Fitting a minibinder to the helices of KhpA

How does a binder grip a surface where greasy side chains lie among polar and charged ones? That is the problem posed by this mostly helical site on KhpA, an RNA-binding protein from Katanobacteria. Every structure and binding change here is a computational prediction, not an observation.

Target sequence: MKEFIEYLIKQIVTRPEEVQVTDTFNEVDNTYNYRVTVSQDDMGLVIGKEGRTIKSIRALTRAKAIKDGVRINLELAEPEGKTEDADL

Starting minibinder, 90 residues: NEDDLPESPVMRRIRLALLRLIYRESGIPAGEFPRRIQRSMRRMARRMAELAEKNPELAENVRDMVVLVAKRVAAELIRERARERGGGAQ

Predicted complex (target, then binder):
Amino acid sequence: MKEFIEYLIKQIVTRPEEVQVTDTFNEVDNTYNYRVTVSQDDMGLVIGKEGRTIKSIRALTRAKAIKDGVRINLELAEPEGKTEDADL
Amino acid sequence: NEDDLPESPVMRRIRLALLRLIYRESGIPAGEFPRRIQRSMRRMARRMAELAEKNPELAENVRDMVVLVAKRVAAELIRERARERGGGAQ
């Protein structure tokens, strides 16, 4: 799963070498939390207009996780500020 | 021959349609892309086709990703060409 998320992000960013994905597992709700870091210049590409891009990335990764019987949460880390996509 | 992979006919049809979409949305003829990028686009089309075959309800999300890839590769090629033309003009 982690490598799939990296793959999707790397295909759309301009600096794929700066892409990092970290994962943690929450056993209480059986959810993998993925935190994605990209270069500052690529933040807008990953989020997209009105969050459309990151929402599509979340939907696709969830579909792949369904085969594994796990829930996922994907968050884009901000290099200099708060998480800006308020409506998930 | 390189488009004949061991895959279902449905997945092959989706994969080829997505690859066609990538080239169309890039606005750049396929032959103008380096082979490295062409191979990357074929791999993306294959992986997205797998998701779309198993999850038809996500067809719009799959197309969204493919369009984004097309825009990235087009922008990369345009930037490369501008760098070659301008030299140090920037």
């Amino acid at each position: 799963m982690k490598e799939f998320i990296e793959y999707l992000i790397k295909q759309i960013v301009t600096r794929p070498e700066e892409v990092q994905v970290t994962d943690t597992f929450n056993e209480v709700d059986n959810t993998y939390n993925y935190r994605v870091t990209v270069s500052q210049d690529d933040m807008g590409l990953v989020i997209g207009k009105e969050g459309r891009t990151i929402k599509s990335i979340r939907a696709l990764t969830r579909a792949k996780a369904i085969k594994d019987g796990v829930r996922i949460n994907l968050e884009l880390a901000e290099p200099e500020g708060k998480t800006e996509d308020a409506d998930l | 021959n390189e488009d004949d992979l061991p895959e279902s006919p449905v997945m092959r049809r989706i994969r080829l349609a997505l690859l066609r979409l990538i080239y169309r949305e890039s606005g750049i003829p396929a032959g103008e892309f380096p082979r490295r990028i062409q191979r990357s686009m074929r791999r993306m089309a294959r992986r997205m086709a797998e998701l779309a075959e198993k999850n038809p309800e996500l067809a719009e999300n799959v197309r969204d990703m493919v369009v984004l890839v097309a825009k990235r590769v087009a922008a990369e090629l345009i930037r490369e060409r501008a760098r070659e033309r301008g030299g140090g003009a920037q």

Each step alters the current lead, the best design so far. Residues belong to the binder unless assigned to the target.

1. Problem: How would you characterise the impact of Val69Thr on the bound state? Solution: It is predicted to be greatly destabilised. Val69, on helix 3, rests against target Gln11, whereas the variant has no reliable placement. Threonine is similar in size, so its hydroxyl probably intrudes where a nonpolar group fits better.

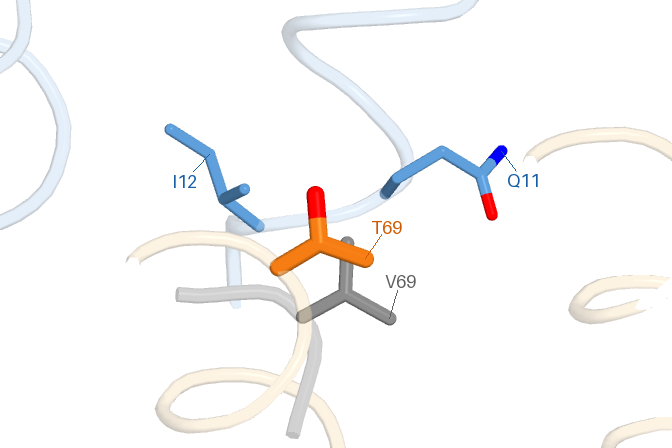
Val69Thr overlaid on the earlier pose near target Gln11 and Ile12, with the old side chain gray, the new orange and target residues blue. The close-ups each come from a single predicted structure, whose polar contacts are dashed; the discussion ignores those that don't recur across predictions.

2. Problem: Would Leu51Asp, Met65Trp and Val69Gly together be a step backward? Solution: Yes, predicted binding worsens sharply. The original residues touch target Phe4, Leu8, Gln11, Ile57 and Leu60, and no convincing complex forms after replacement. Buried charge, excess bulk or a loosened helix could each be responsible.

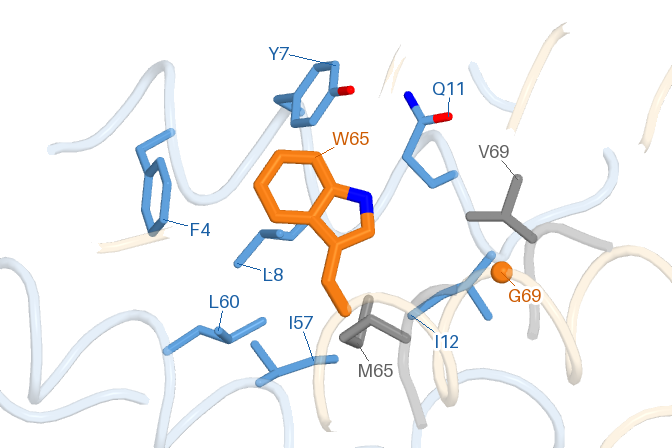
Met65Trp and Val69Gly near target Leu8, Gln11, Ile57 and Leu60.

3. Problem: Does Asp64Glu sacrifice binding strength? Solution: No, predicted strength is roughly preserved, and the current lead stays. The longer acid on helix 3 keeps the salt bridge to target Arg52 and adds packing there, perhaps offsetting the lost hydrogen bond to target Ser56.

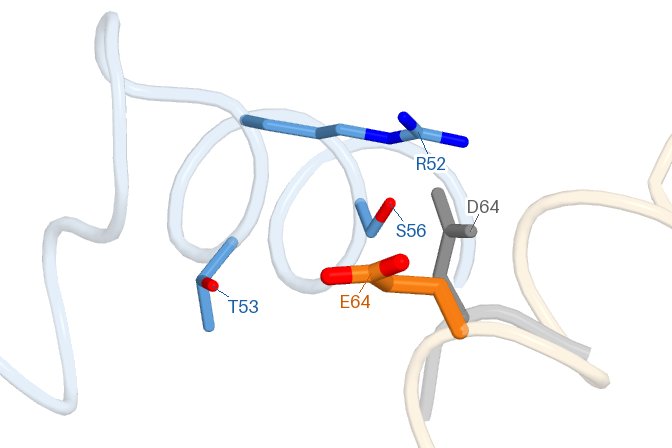
Asp64Glu beside target Arg52, Thr53 and Ser56.

4. Problem: True or false: the Arg43Leu variant binds less tightly than the current lead. Solution: False; it is predicted to bind more tightly and is carried forward. Both side chains lean from helix 2 onto target Tyr7, and nonpolar leucine may suit that ring better here. The gain comes despite lost packing elsewhere against target Leu8, Ile57 and Ala59.

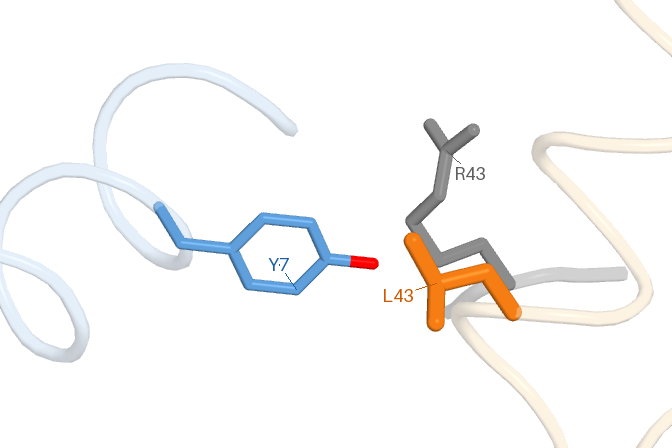
Arg43Leu beside target Tyr7.

5. Problem: Were the binder to carry Asp64Val, how would it fare? Solution: Better, by prediction, so this becomes the current lead. Valine trades the salt bridge to target Arg52 and hydrogen bond to target Ser56 for packing on both, while Leu58 and Met65 regain target Ala59 and Ile57. Those polar bonds may not have repaid the cost of stripping water from an acid.

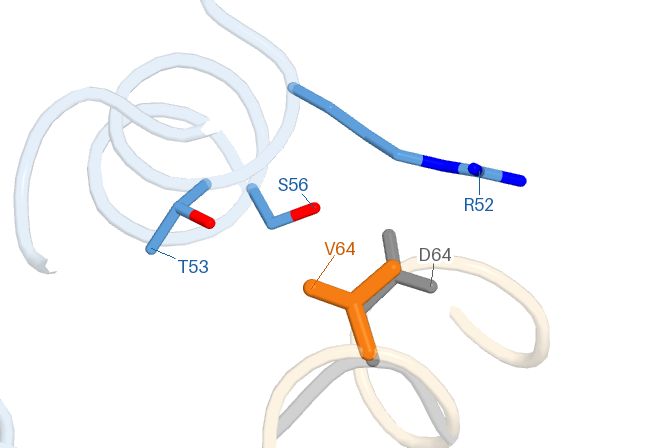
Asp64Val beside target Arg52, Thr53 and Ser56.

6. Problem: Give a verdict on Met44Tyr, Glu50Met and Glu60Tyr together: tighter, looser or the same? Solution: About the same in the model, and none is kept. Tyr44 adds contact with target Gln11 but loses the backbone hydrogen bond to target Tyr7. Tyr60 swaps a salt bridge with target Arg52 for hydrogen bonding and packing, while Met50 finds no lasting partner. These exchanges may cancel.

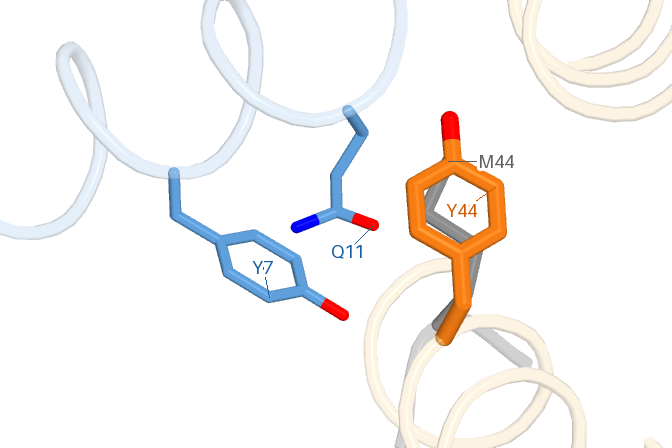
Met44Tyr beside target Tyr7 and Gln11.

7. Problem: What does Leu43Trp do to the bound state? Solution: The modelled state is strongly destabilised. Leucine lies against target Tyr7, but with tryptophan the binder cannot be placed confidently. Since flexible arginine also fits here, the broad, rigid indole is a plausible obstacle.

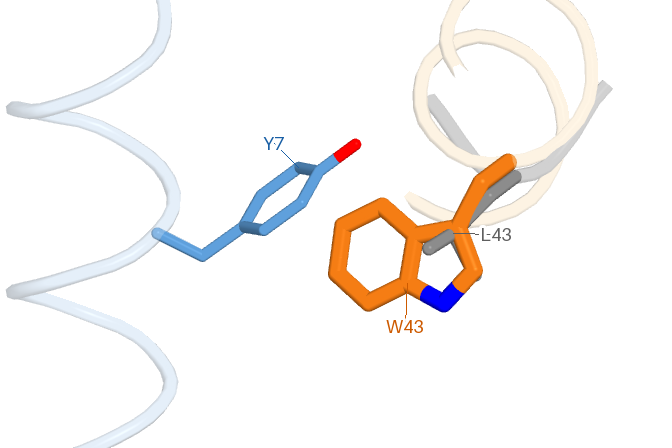
Leu43Trp beside target Tyr7.

8. Problem: Would Leu68Ile set this binder back? Solution: Yes, computed binding worsens. Both isomers reach target Ile12 and Thr53 from helix 3, so the local contacts do not explain it. Branching nearer the backbone may shift the fit: Leu51 loses target Phe4, although other contacts appear.

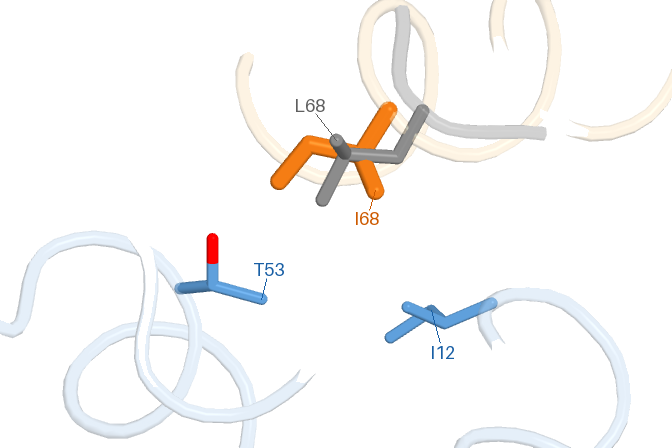
Leu68Ile beside target Ile12 and Thr53.

9. Problem: Do Glu60Gln, Val64Tyr and Arg72Gln together sacrifice binding strength? Solution: Yes, much of the predicted strength goes, and no dependable arrangement remains. In the current lead, Glu60 pairs with target Arg52, Val64 covers target Arg52 and Ser56, and Arg72 hydrogen-bonds to the backbone of target Gln11. Lost polar bonds or crowding could be to blame.

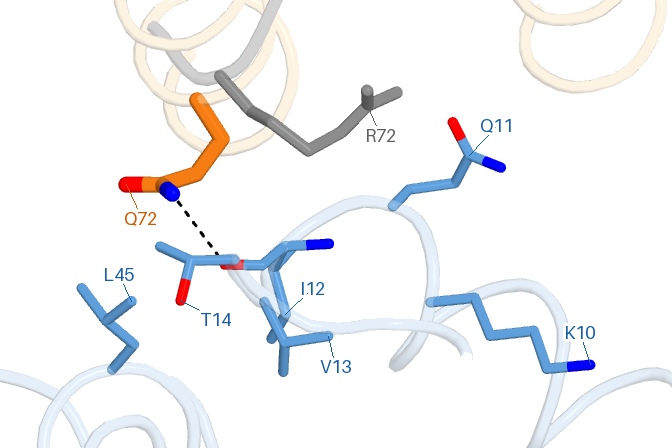
Arg72Gln near target Gln11, Ile12 and Val13.

10. Problem: True or false: the Met48Arg variant binds less tightly than the current lead. Solution: True, far less tightly by prediction, with no clear binding geometry. Met48, on helix 2, only grazes target Phe4, Leu8 and Leu60, but that greasy neighbourhood probably cannot accommodate a charge.

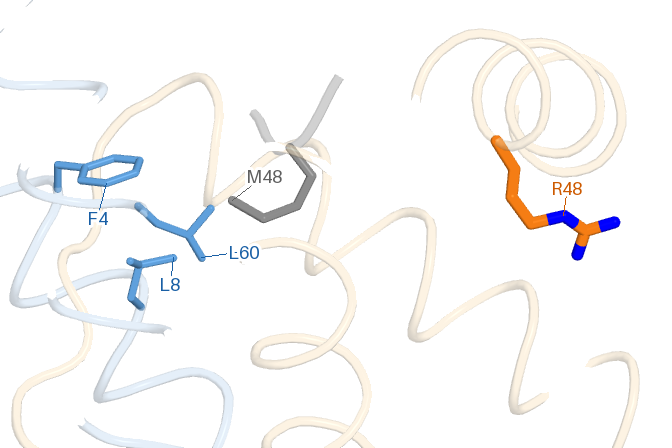
Met48Arg overlaid on the earlier pose near target Phe4, Leu8 and Leu60.

11. Problem: Were the binder to carry Asn55Val, how would it compare? Solution: It is expected to be on par with the current lead, which stays. This loop asparagine merely brushes target Ala63, and valine holds no consistent contact. The position seems peripheral, although Met48 and Leu58 gain some packing.

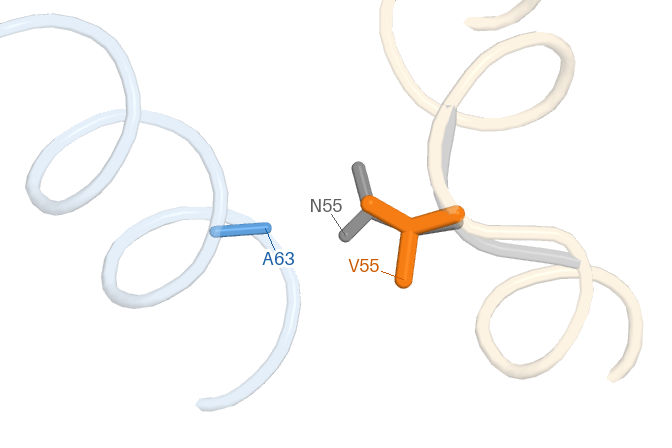
Asn55Val near target Ala63.

12. Problem: What is your verdict on Asn61Leu: tighter, looser or the same? Solution: Much looser in the prediction, which yields no trustworthy complex. Asn61, on helix 3, hydrogen-bonds to target Ser56 and nestles against it and target Leu60. Leucine's side chain cannot make that bond, which may help position the helix.

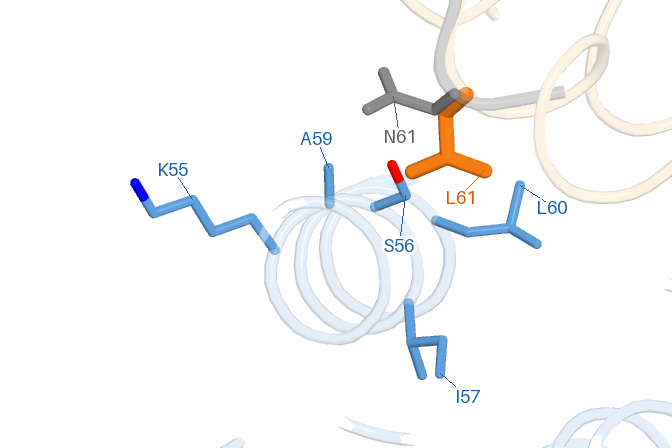
Asn61Leu near target Ser56 and Leu60.

13. Problem: How does Leu51Val affect the bound state? Solution: The computed state is destabilised. From helix 2, leucine spans target Phe4, Leu60, Ala63 and Lys64, of which valine retains only Leu60. Being nonpolar is apparently insufficient without the reach.

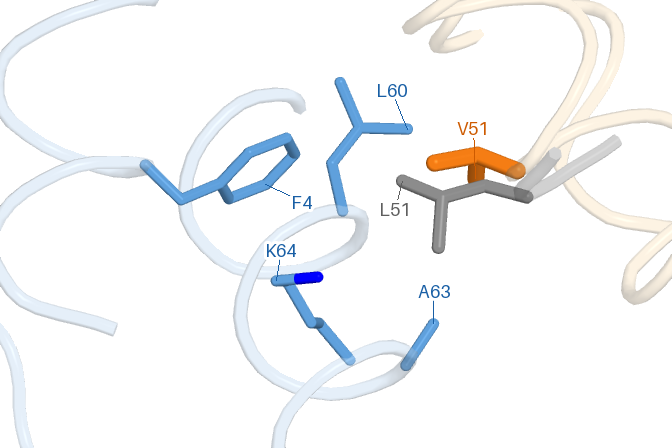
Leu51Val among target Phe4, Leu60, Ala63 and Lys64.

14. Problem: Would Arg47Tyr, Glu50Leu and Leu58Tyr together be a step backward? Solution: Yes, predicted binding worsens greatly, leaving the binder's placement uncertain. Beforehand, Arg47 forms a salt bridge with target Glu3 and lies on target Tyr7, Glu50 skims target Lys67, and Leu58 meets target Ala59. Lost charge pairing or added bulk may matter, but their effects cannot be separated.

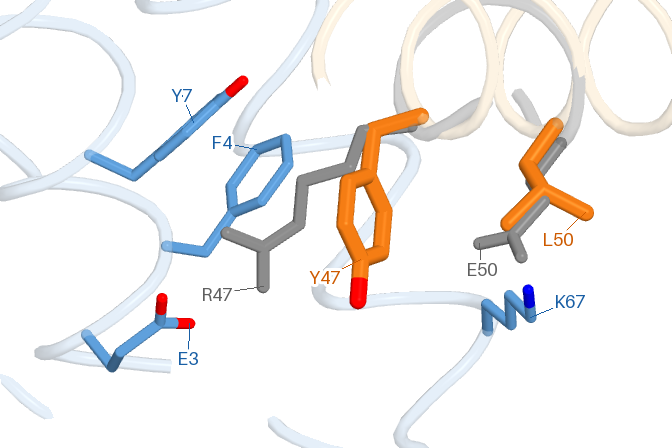
Arg47Tyr and Glu50Leu overlaid on the earlier pose near target Glu3, Tyr7 and Lys67.

15. Problem: Does Met44Tyr alone sacrifice binding strength? Solution: No, modelled strength is about preserved, and the current lead stays. This helix 2 position retains its packing and backbone hydrogen bond with target Tyr7 and adds target Gln11, while Met65 exchanges some partners. An extra contact need not bring a net gain.

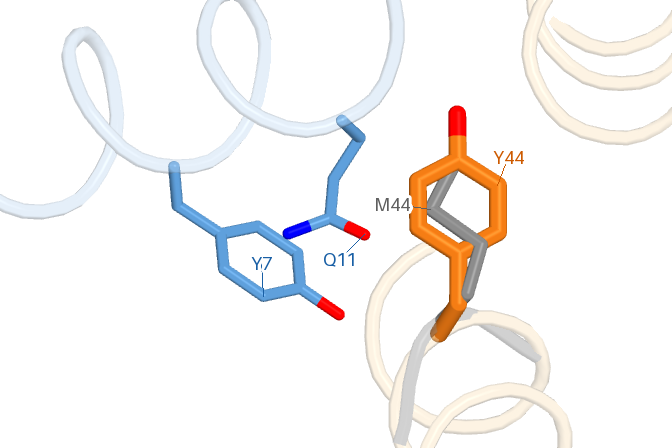
Met44Tyr beside target Tyr7 and Gln11.

16. Problem: True or false: with Leu43Arg, Met44Phe and Lys54Glu, the binder holds less tightly than the current lead. Solution: False; predicted binding is tighter, and all three are kept. Phe44 preserves the packing and backbone hydrogen bond with target Tyr7, which the restored Arg43 scarcely reaches. Lys54 has no steady partner, whereas Glu54 lightly touches target Lys67. Aromatic packing and charge attraction may help, but no single replacement can take the credit.

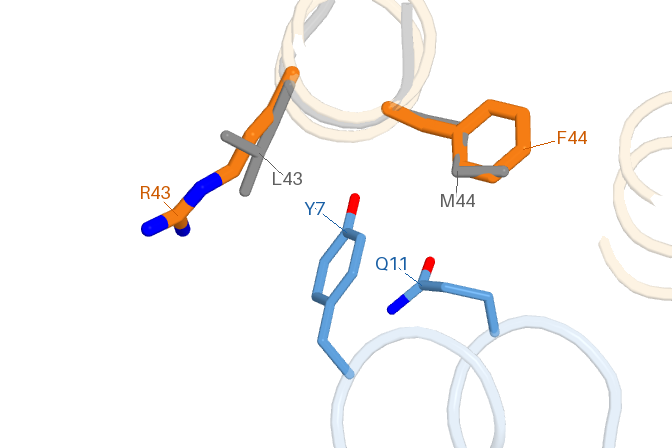
Met44Phe and Leu43Arg beside target Tyr7 and Gln11.

The design from step 16 is the best overall and is predicted to bind far better than the start. It differs by Met44Phe, Lys54Glu and Asp64Val, and its interface is modelled with confidence.

Final sequence: NEDDLPESPVMRRIRLALLRLIYRESGIPAGEFPRRIQRSMRRFARRMAELAEENPELAENVRVMVVLVAKRVAAELIRERARERGGGAQ

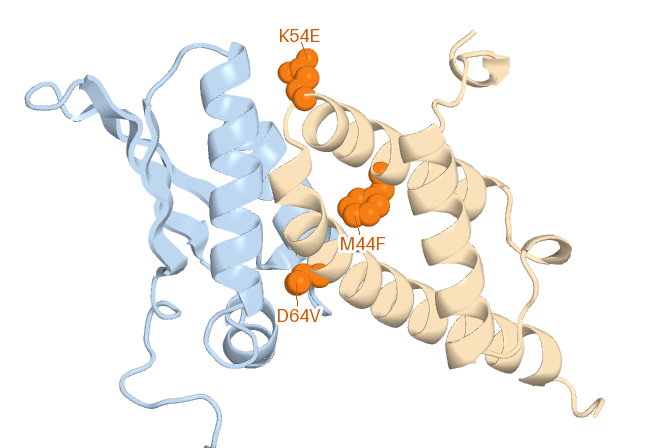
The final complex, with the target pale blue, the binder pale orange and side chains that differ from the start as orange spheres.

What, then, does this target want? The predictions favour a nonpolar face across two helices: Phe44 on target Tyr7, Leu51 reaching target Phe4 and Leu60, Leu58 and Met65 around target Leu60, Leu68 on target Ile12 and Thr53, and Val69 on target Gln11. Shape matters, with leucine preferred to valine at 51 and to isoleucine at 68. At 64, valine is favoured over an acid.

Polar contacts accompany this face. Asn61 bonds to target Ser56 and is strongly preferred to leucine. Arg72 bonds to the backbone of target Gln11, Arg47 lies on target Tyr7 and Glu54 approaches target Lys67, though none of these three is tested alone. The predictions argue against arginine at 48, threonine at 69 and tryptophan at 43.